# Editing a minibinder against a Xenorhabdus peptidase C39 domain-containing protein

Target sequence: MSDNLLAGLVLIAGYHGVNLDSQMIKQRFCDENGNVGVTQCLLAAKKNALYARVVKKKIERLKYIQLPALILNKDKSFFILLRAEEDKFLIYDIENKNTKVIDKEKFCNIYTEELLMVSSPKSQGASML

Starting binder: MEELKKEFKKLMKEFNGDNDEELEKIYKSAFEYVEEIAKKSGNYNPPLLQIAAFNYFFRLRRQ

Computed backbone of the complex, before any changes:
């Protein structure tokens, strides 16, 4: 099940001080099959005063962007990227509910070069909570 | 909360290498920040608190 994308959005929104109601989002924004994909998450974020966008970034650029962000994996799973450095990446694995450090080789094998960036007009970063 | 702290330290040792006195001070500051947020919000959400701790930690490291 791909509720993991919505779960990731809810976590990042919470980091920005925005409490998303995942059940209401599922009901209002799901597709015919009850799934909440990237398009639905973008709409839900906009309706909740979050700026969300899908961007293409090469792996070398990830250390410069605003984090946390949602990583779109090749196997269609999702991670939250917490920190990127030259040779190591800190990610939260949403499905397995654990945080791990992975090296550049492993990250390259999973990363599509696309990610969902989420920001709040008020914080533009990590100033809440 | 003690499990969250234990996991955080383990991951930061893995990410930064062996700790020193300066890193231990930063760890302590990050955990105090996260504990305050958990108390004020009244909502214990471990993944969210962990995300906040890591972001706070790395902000302190950039100083």
């Amino acid at each position: 099940m791909s509720d993991n994308l919505l779960a990731g959005l809810v976590l990042i929104a919470g980091y920005h001080g925005v409490n998303l109601d995942s059940q209401m989002i599922k009901q209002r924004f799901c597709d015919e099959n009850g799934n909440v994909g990237v398009t639905q998450c973008l709409l839900a974020a906009k309706k909740n005063a979050l700026y969300a966008r899908v961007v293409k970034k090469k792996i070398e650029r990830l250390k410069y962007i605003q984090l946390p962000a949602l990583i779109l994996n090749k196997d269609k799973s999702f991670f939250i990227l917490l920190r990127a450095e030259e040779d190591k990446f800190l990610i939260y694995d949403i499905e397995n509910k654990n945080t791990k450090v992975i090296d550049k080789e492993k990250f390259c094998n999973i990363y599509t070069e696309e990610l969902l960036m989420v920001s709040s007009p008020k914080s533009q970063g990590a100033s809440m909570l | 909360m003690e499990e969250l702290k234990k996991e955080f330290k383990k991951l930061m040792k893995e990410f930064n290498g062996d700790n020193d006195e300066e890193l231990e001070k930063i760890y302590k500051s990050a955990f105090e920040y996260v504990e305050e947020i958990a108390k004020k919000s009244g909502n214990y959400n471990p993944p969210l608190l962990q995300i906040a701790a890591f972001n706070y930690f790395f902000r302190l490291r950039r100083q």

All structures and binding outcomes here are computed predictions, not measurements.

## Trial 1: E14D and A52M

As for E14D with A52M, the binder is predicted to bind about as well as before. The shorter D14 nearly lets go of target V101, while the longer M52 reaches target L129. These changes may cancel, or neither may matter much. The starting design stays as the reference, the best so far, on which each trial builds.

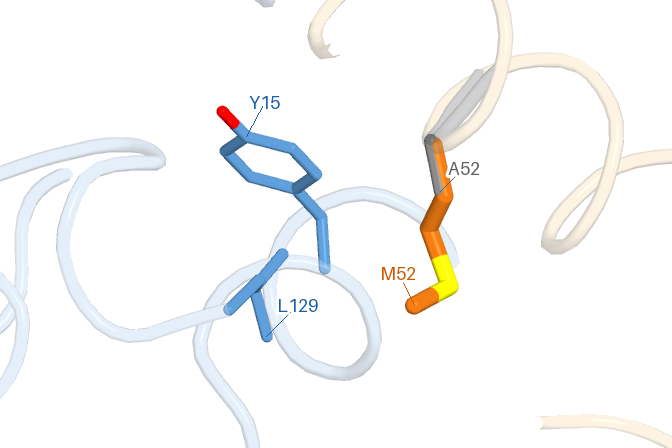
A52M beside target Y15 and L129, with the old side chain gray, the new one orange and target residues blue. These views use one predicted model apiece and draw its polar contacts as dashes; only those that persist from model to model count as bonds in the text.

## Trial 2: N55M

When it comes to N55M, predicted binding gets better. In the binder's third helix, N55 rests only against target Y15. Methionine keeps that contact and adds target L67, P68 and L82, although binder I51 gives up P68. A flexible, nonpolar side chain likely suits this hydrophobic patch better than a short amide. N55M is carried forward.

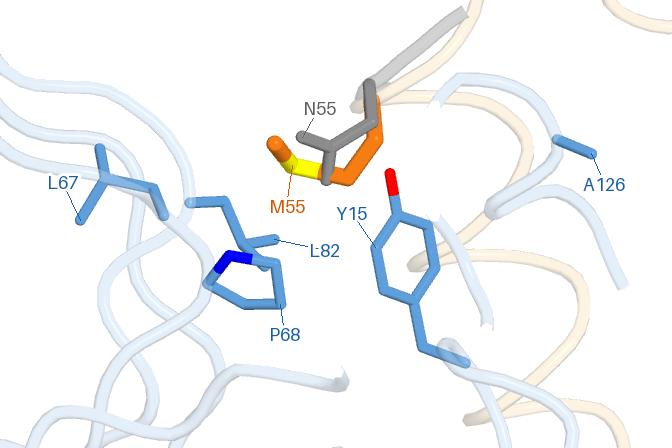
N55M among target Y15, L67, P68 and L82.

## Trial 3: F58T and R59E

Relative to the reference, F58T with R59E is expected to bind far worse. Binder F58, also in helix 3, lies against target R83 and L90, but threonine reaches only R83. E59 loses the arginine's glancing contact with target Y15. The lost ring is a plausible cause, though this pair cannot separate the edits. Neither is kept.

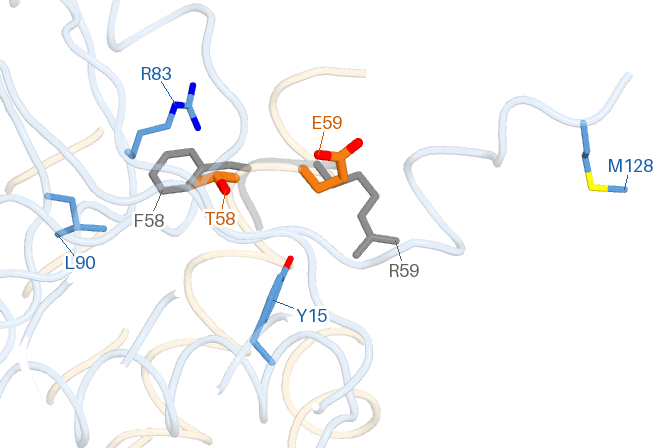
F58T and R59E with target Y15, R83 and L90.

## Trial 4: L48F and F58T

L48F and F58T modify the binder together, and its predicted affinity falls sharply. In the reference, binder L48 fits against L11, G14 and Y15 on a target helix. Phenylalanine might crowd that spot while F58T removes a ring elsewhere, but the variant cannot be placed reliably, so its contacts are unknown. The reference stands.

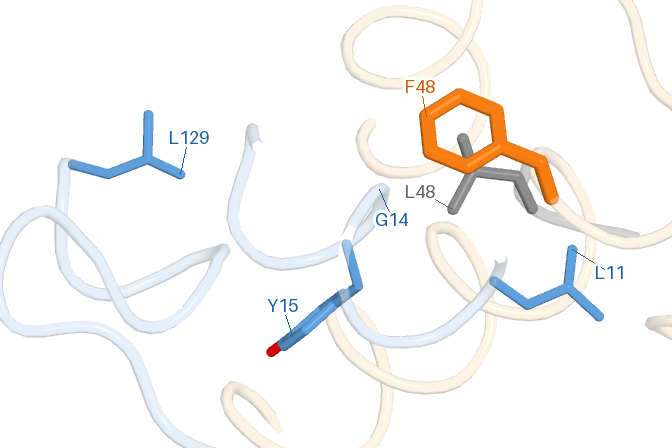
L48F near target L11, G14 and Y15.

## Trial 5: E14R and F58L

Given E14R and F58L, the model expects greatly diminished binding. R14 adds a hydrogen bond to the backbone of target V101, and binder Q50 and I51 pick up target Y92. Yet L58, like threonine, misses target L90, suggesting that being hydrophobic is not enough at this position. Both edits are dropped.

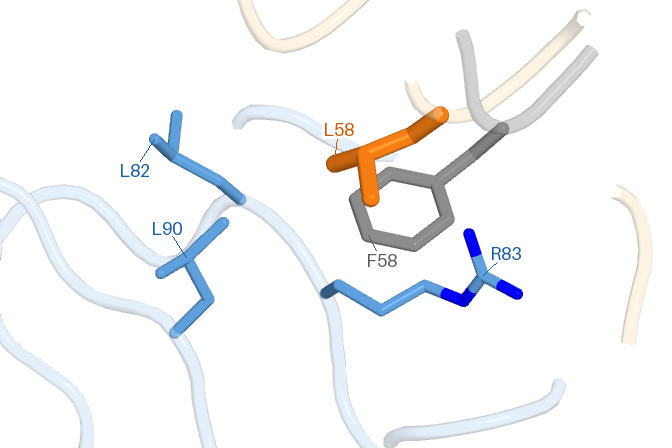
F58L with target L82, R83 and L90.

## Trial 6: E14F

The E14F variant's computed binding is weaker than the reference's. In helix 1, E14 touches only target V101. F14 takes up the site that binder F15 normally fills, against target R83, E85, K88, F89, L90 and V101. F15 loses R83 and E85, and binder L11 leaves target T99. The adjacent rings seem to compete for one site, displacing the helix. E14 stays.

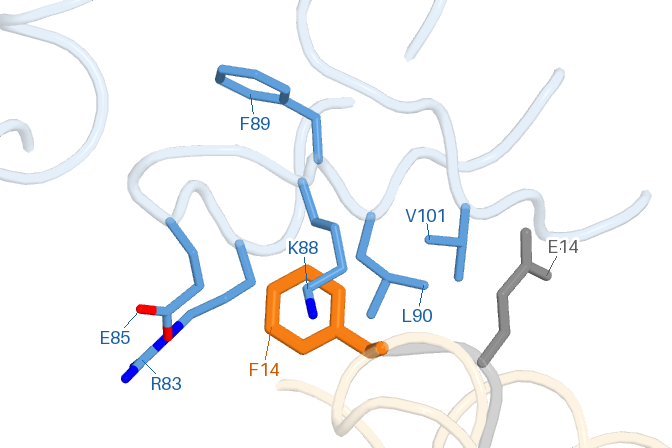
E14F near target R83, E85, K88 and L90, with the old binder laid onto the new pose.

## Trial 7: E14Q and F58A

As for E14Q with F58A, the binder ends up with worse predicted binding. Q14 still rests on target V101, whereas A58 holds neither target R83 nor L90, which points to the missing ring. The contacts do not explain why the drop is milder than in the trials with threonine or leucine. Neither edit is kept.

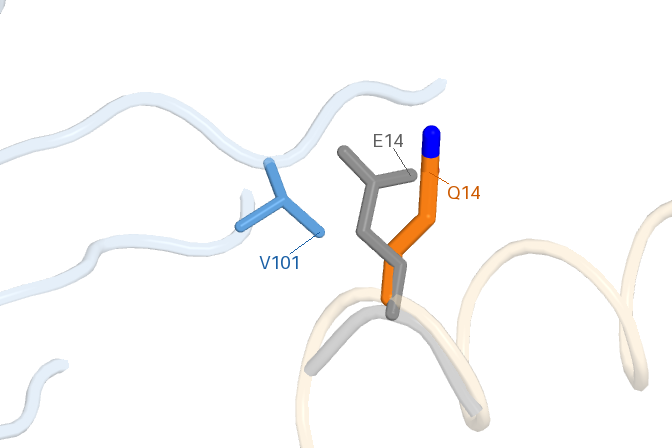
E14Q beside target V101.

## Trial 8: L11F, E14L and R59I

When it comes to L11F, E14L and R59I, modelled binding gets worse. Binder F11 spreads from target T99 onto L90, K100 and V101, but L14 leaves V101 and binder F15 loses target F89. I59 only grazes the target. Extra bulk in helix 1 may unsettle F15, though no edit is isolated. The reference is unchanged.

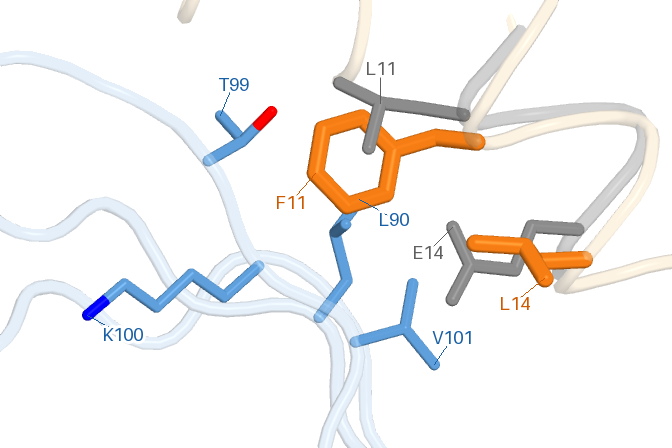
L11F and E14L with target L90, T99, K100 and V101.

## Trial 9: I37Y and R62D

Relative to the reference, I37Y with R62D is predicted to bind better. Binder R62 has no lasting contact, while D62 forms a salt bridge with target R83. In helix 2, Y37 trades isoleucine's packing against target L129 for a light touch on target G14. The new charge pair looks the likelier contributor, but the edits are only tested together. Both are carried forward.

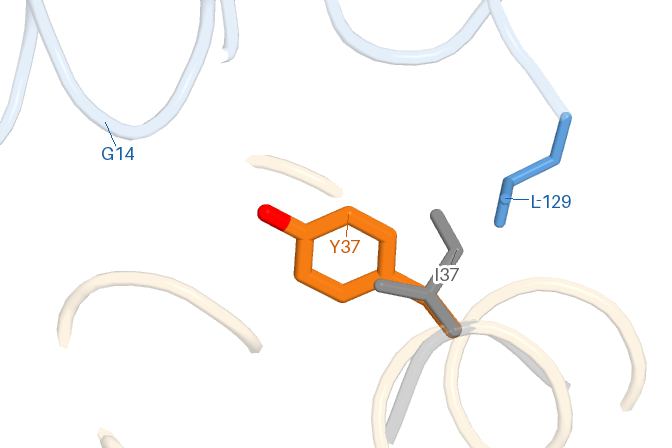
I37Y with target G14 and L129.

## Trial 10: E14I and Y56N

With the binder modified by E14I and Y56N, its computed affinity holds steady. I14 leans on target V101 as glutamate does, so that contact seems not to need a charge. Neither tyrosine nor asparagine at binder position 56 engages the target consistently. The reference stays.

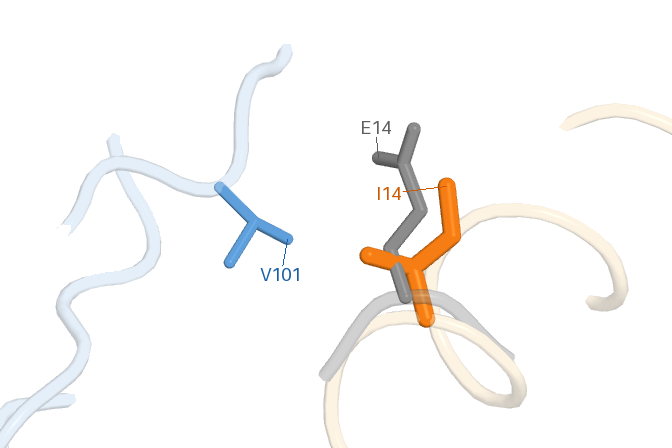
E14I beside target V101.

## Trial 11: L11Y, F58Q and R59D

Given L11Y, F58Q and R59D, the model expects much weaker binding. Q58 hydrogen-bonds to the backbone of target L82 but loses L90. Binder Y11 moves from target T99 to L90, binder Q50 loses its hydrogen bond to T99, and D59 gives up faint contacts with target A126 and S127. A polar bond may be poor compensation for aromatic packing. All three edits are dropped.

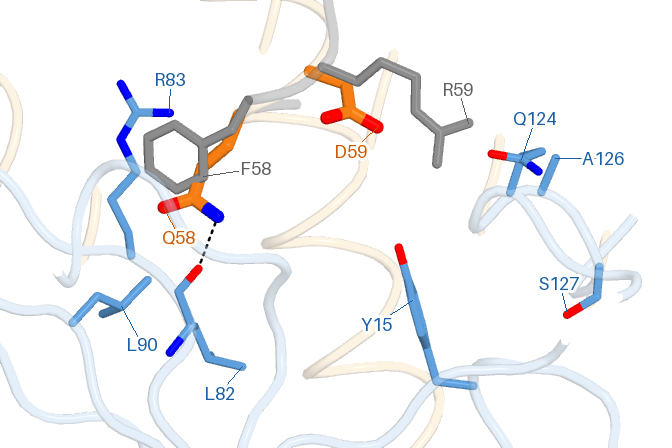
F58Q and R59D with target L82, R83, L90, A126 and S127.

## Trial 12: S41I, Y56K and R61L

The variant with S41I, Y56K and R61L has stronger predicted binding than the reference. Unlike tyrosine, K56 lies against target L129 and hydrogen-bonds to its backbone. L61 removes a positive charge near target R83, at the cost of a salt bridge to target E85. Binder position 41 makes no lasting contact either way.

Elsewhere, binder Y37 settles against target G125 and bonds to the A126 backbone, and binder A52 meets target Y15. A better grip on this loop and less repulsion may both help. All three edits are carried forward.

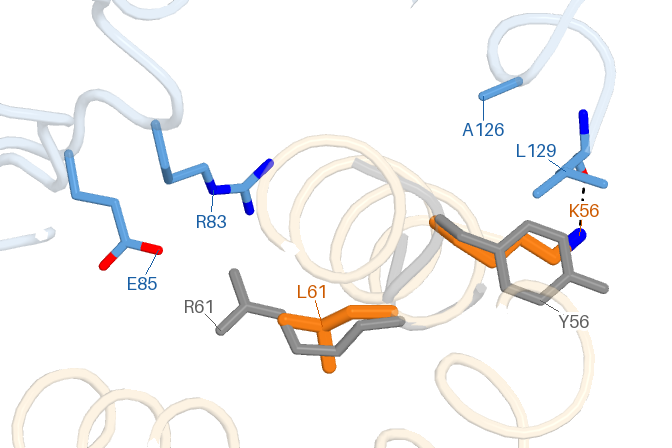
Y56K and R61L with target R83, E85, A126 and L129.

## Trial 13: E14F, P47A and R59E

As for E14F, P47A and R59E, the binder is predicted to bind worse. F14 again intrudes on binder F15's site, and the pose shifts. A47 retains proline's contacts with target L11 and Y92. In the reference, R59 now donates hydrogen bonds to the backbone of target S127 and L129, which glutamate's side chain cannot do. Any of these edits could contribute, and none is kept.

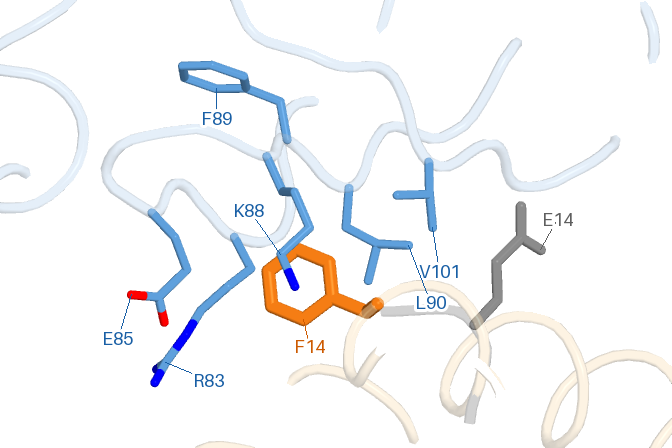
E14F among target R83, E85, K88, F89, L90 and V101.

## Trial 14: E14V, K56V and L61M

When it comes to E14V, K56V and L61M, predicted binding stays about where it was. V14 still meets target V101, and M61, like leucine, only skims target R83. V56 keeps the packing against target L129 without the hydrogen bond, and binder A52 loses target Y15. Those lost contacts may be dispensable. The reference stands.

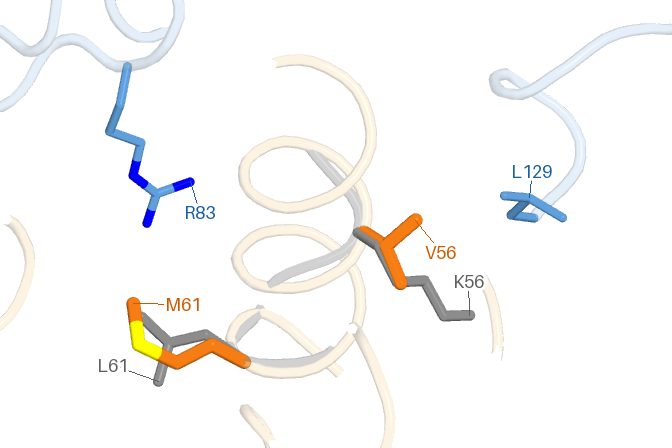
K56V and L61M with target R83 and L129.

## Trial 15: L48M and I51H

Relative to the reference, L48M with I51H is expected to bind far worse. Binder L48 covers target G14 and Y15, while I51 sits against target L11 and L82. Polar histidine is probably a poor fit between those leucines, but the variant has no trustworthy pose, and M48 could share the blame. Both edits are dropped.

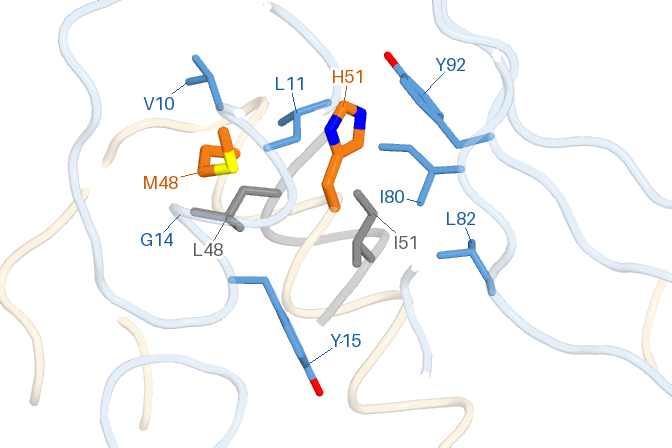
I51H and L48M near target L11, G14, Y15 and L82, with the variant laid onto the earlier design's pose.

## Trial 16: F58T

F58T alone modifies the binder, and its predicted affinity falls steeply. T58 touches target R83 and gains a backbone hydrogen bond there, but loses L90. Binder Y37 also lets go of target A126 and L129. This isolates the edit and supports the idea that the ring matters because it spans R83 and L90. F58 stays.

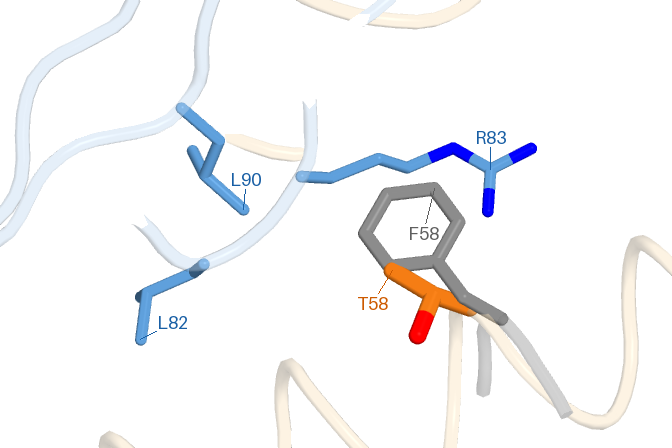
F58T with target L82, R83 and L90.

## Trial 17: E7N, P47A and R59E

Given E7N, P47A and R59E, the model expects diminished binding. N7 loses a faint contact with target T99, and A47 keeps target L11 and Y92. E59 forfeits the backbone bonds to target S127 and L129, while binder Y37 and K56 lose theirs to the same loop. New bonds from binder Y37 and N43 elsewhere apparently do not compensate, though losing proline's rigidity may also matter. None of the edits is kept.

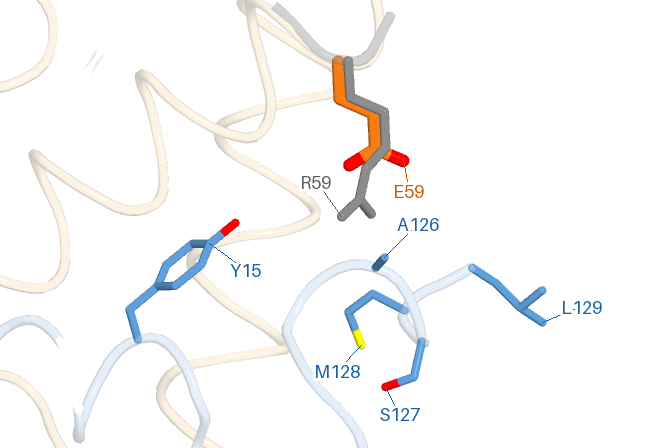
R59E beside target A126, S127 and L129.

## The final design

The best design carries I37Y, S41I, N55M, Y56K, R61L and R62D. It is predicted to bind far better than the start, with a confidently modelled interface.

Final sequence: MEELKKEFKKLMKEFNGDNDEELEKIYKSAFEYVEEYAKKIGNYNPPLLQIAAFMKFFRLLDQ

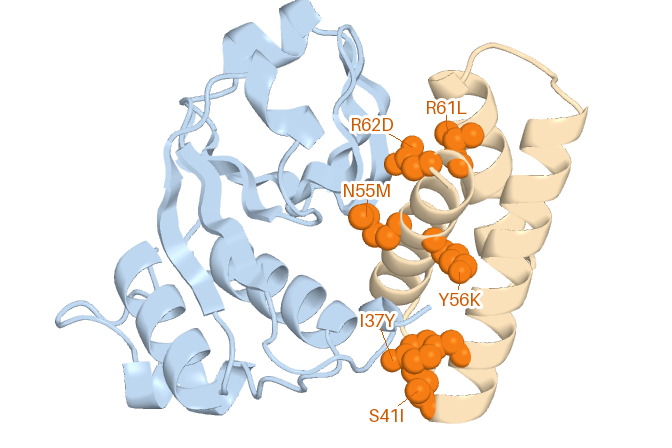
The final complex, with the target pale blue, the binder pale orange and side chains that differ from the start as orange spheres.

## What this target wants

The predictions favor phenylalanines at binder positions 15, 54 and 58, covering the target's strands around L90. Beside them, nonpolar binder residues P47, L48, I51 and M55 cover the patch around target L11, Y15 and L82. Single edits give the clearest support to M55 and F58.

At the edges, they favor an acid at binder position 62 and a neutral residue at 61, both near target R83. Binder Q50 hydrogen-bonds to target T99, and donors at binder positions 37, 56 and 59 hold the target backbone from A126 to L129. These preferences rest on contacts and combined edits, so they are less certain.

The models argue against replacing binder F58 or putting phenylalanine at the otherwise tolerant position 14. More tentatively, they disfavor aromatics at binder position 11, acids at 59, and disturbing the L48 and I51 pair.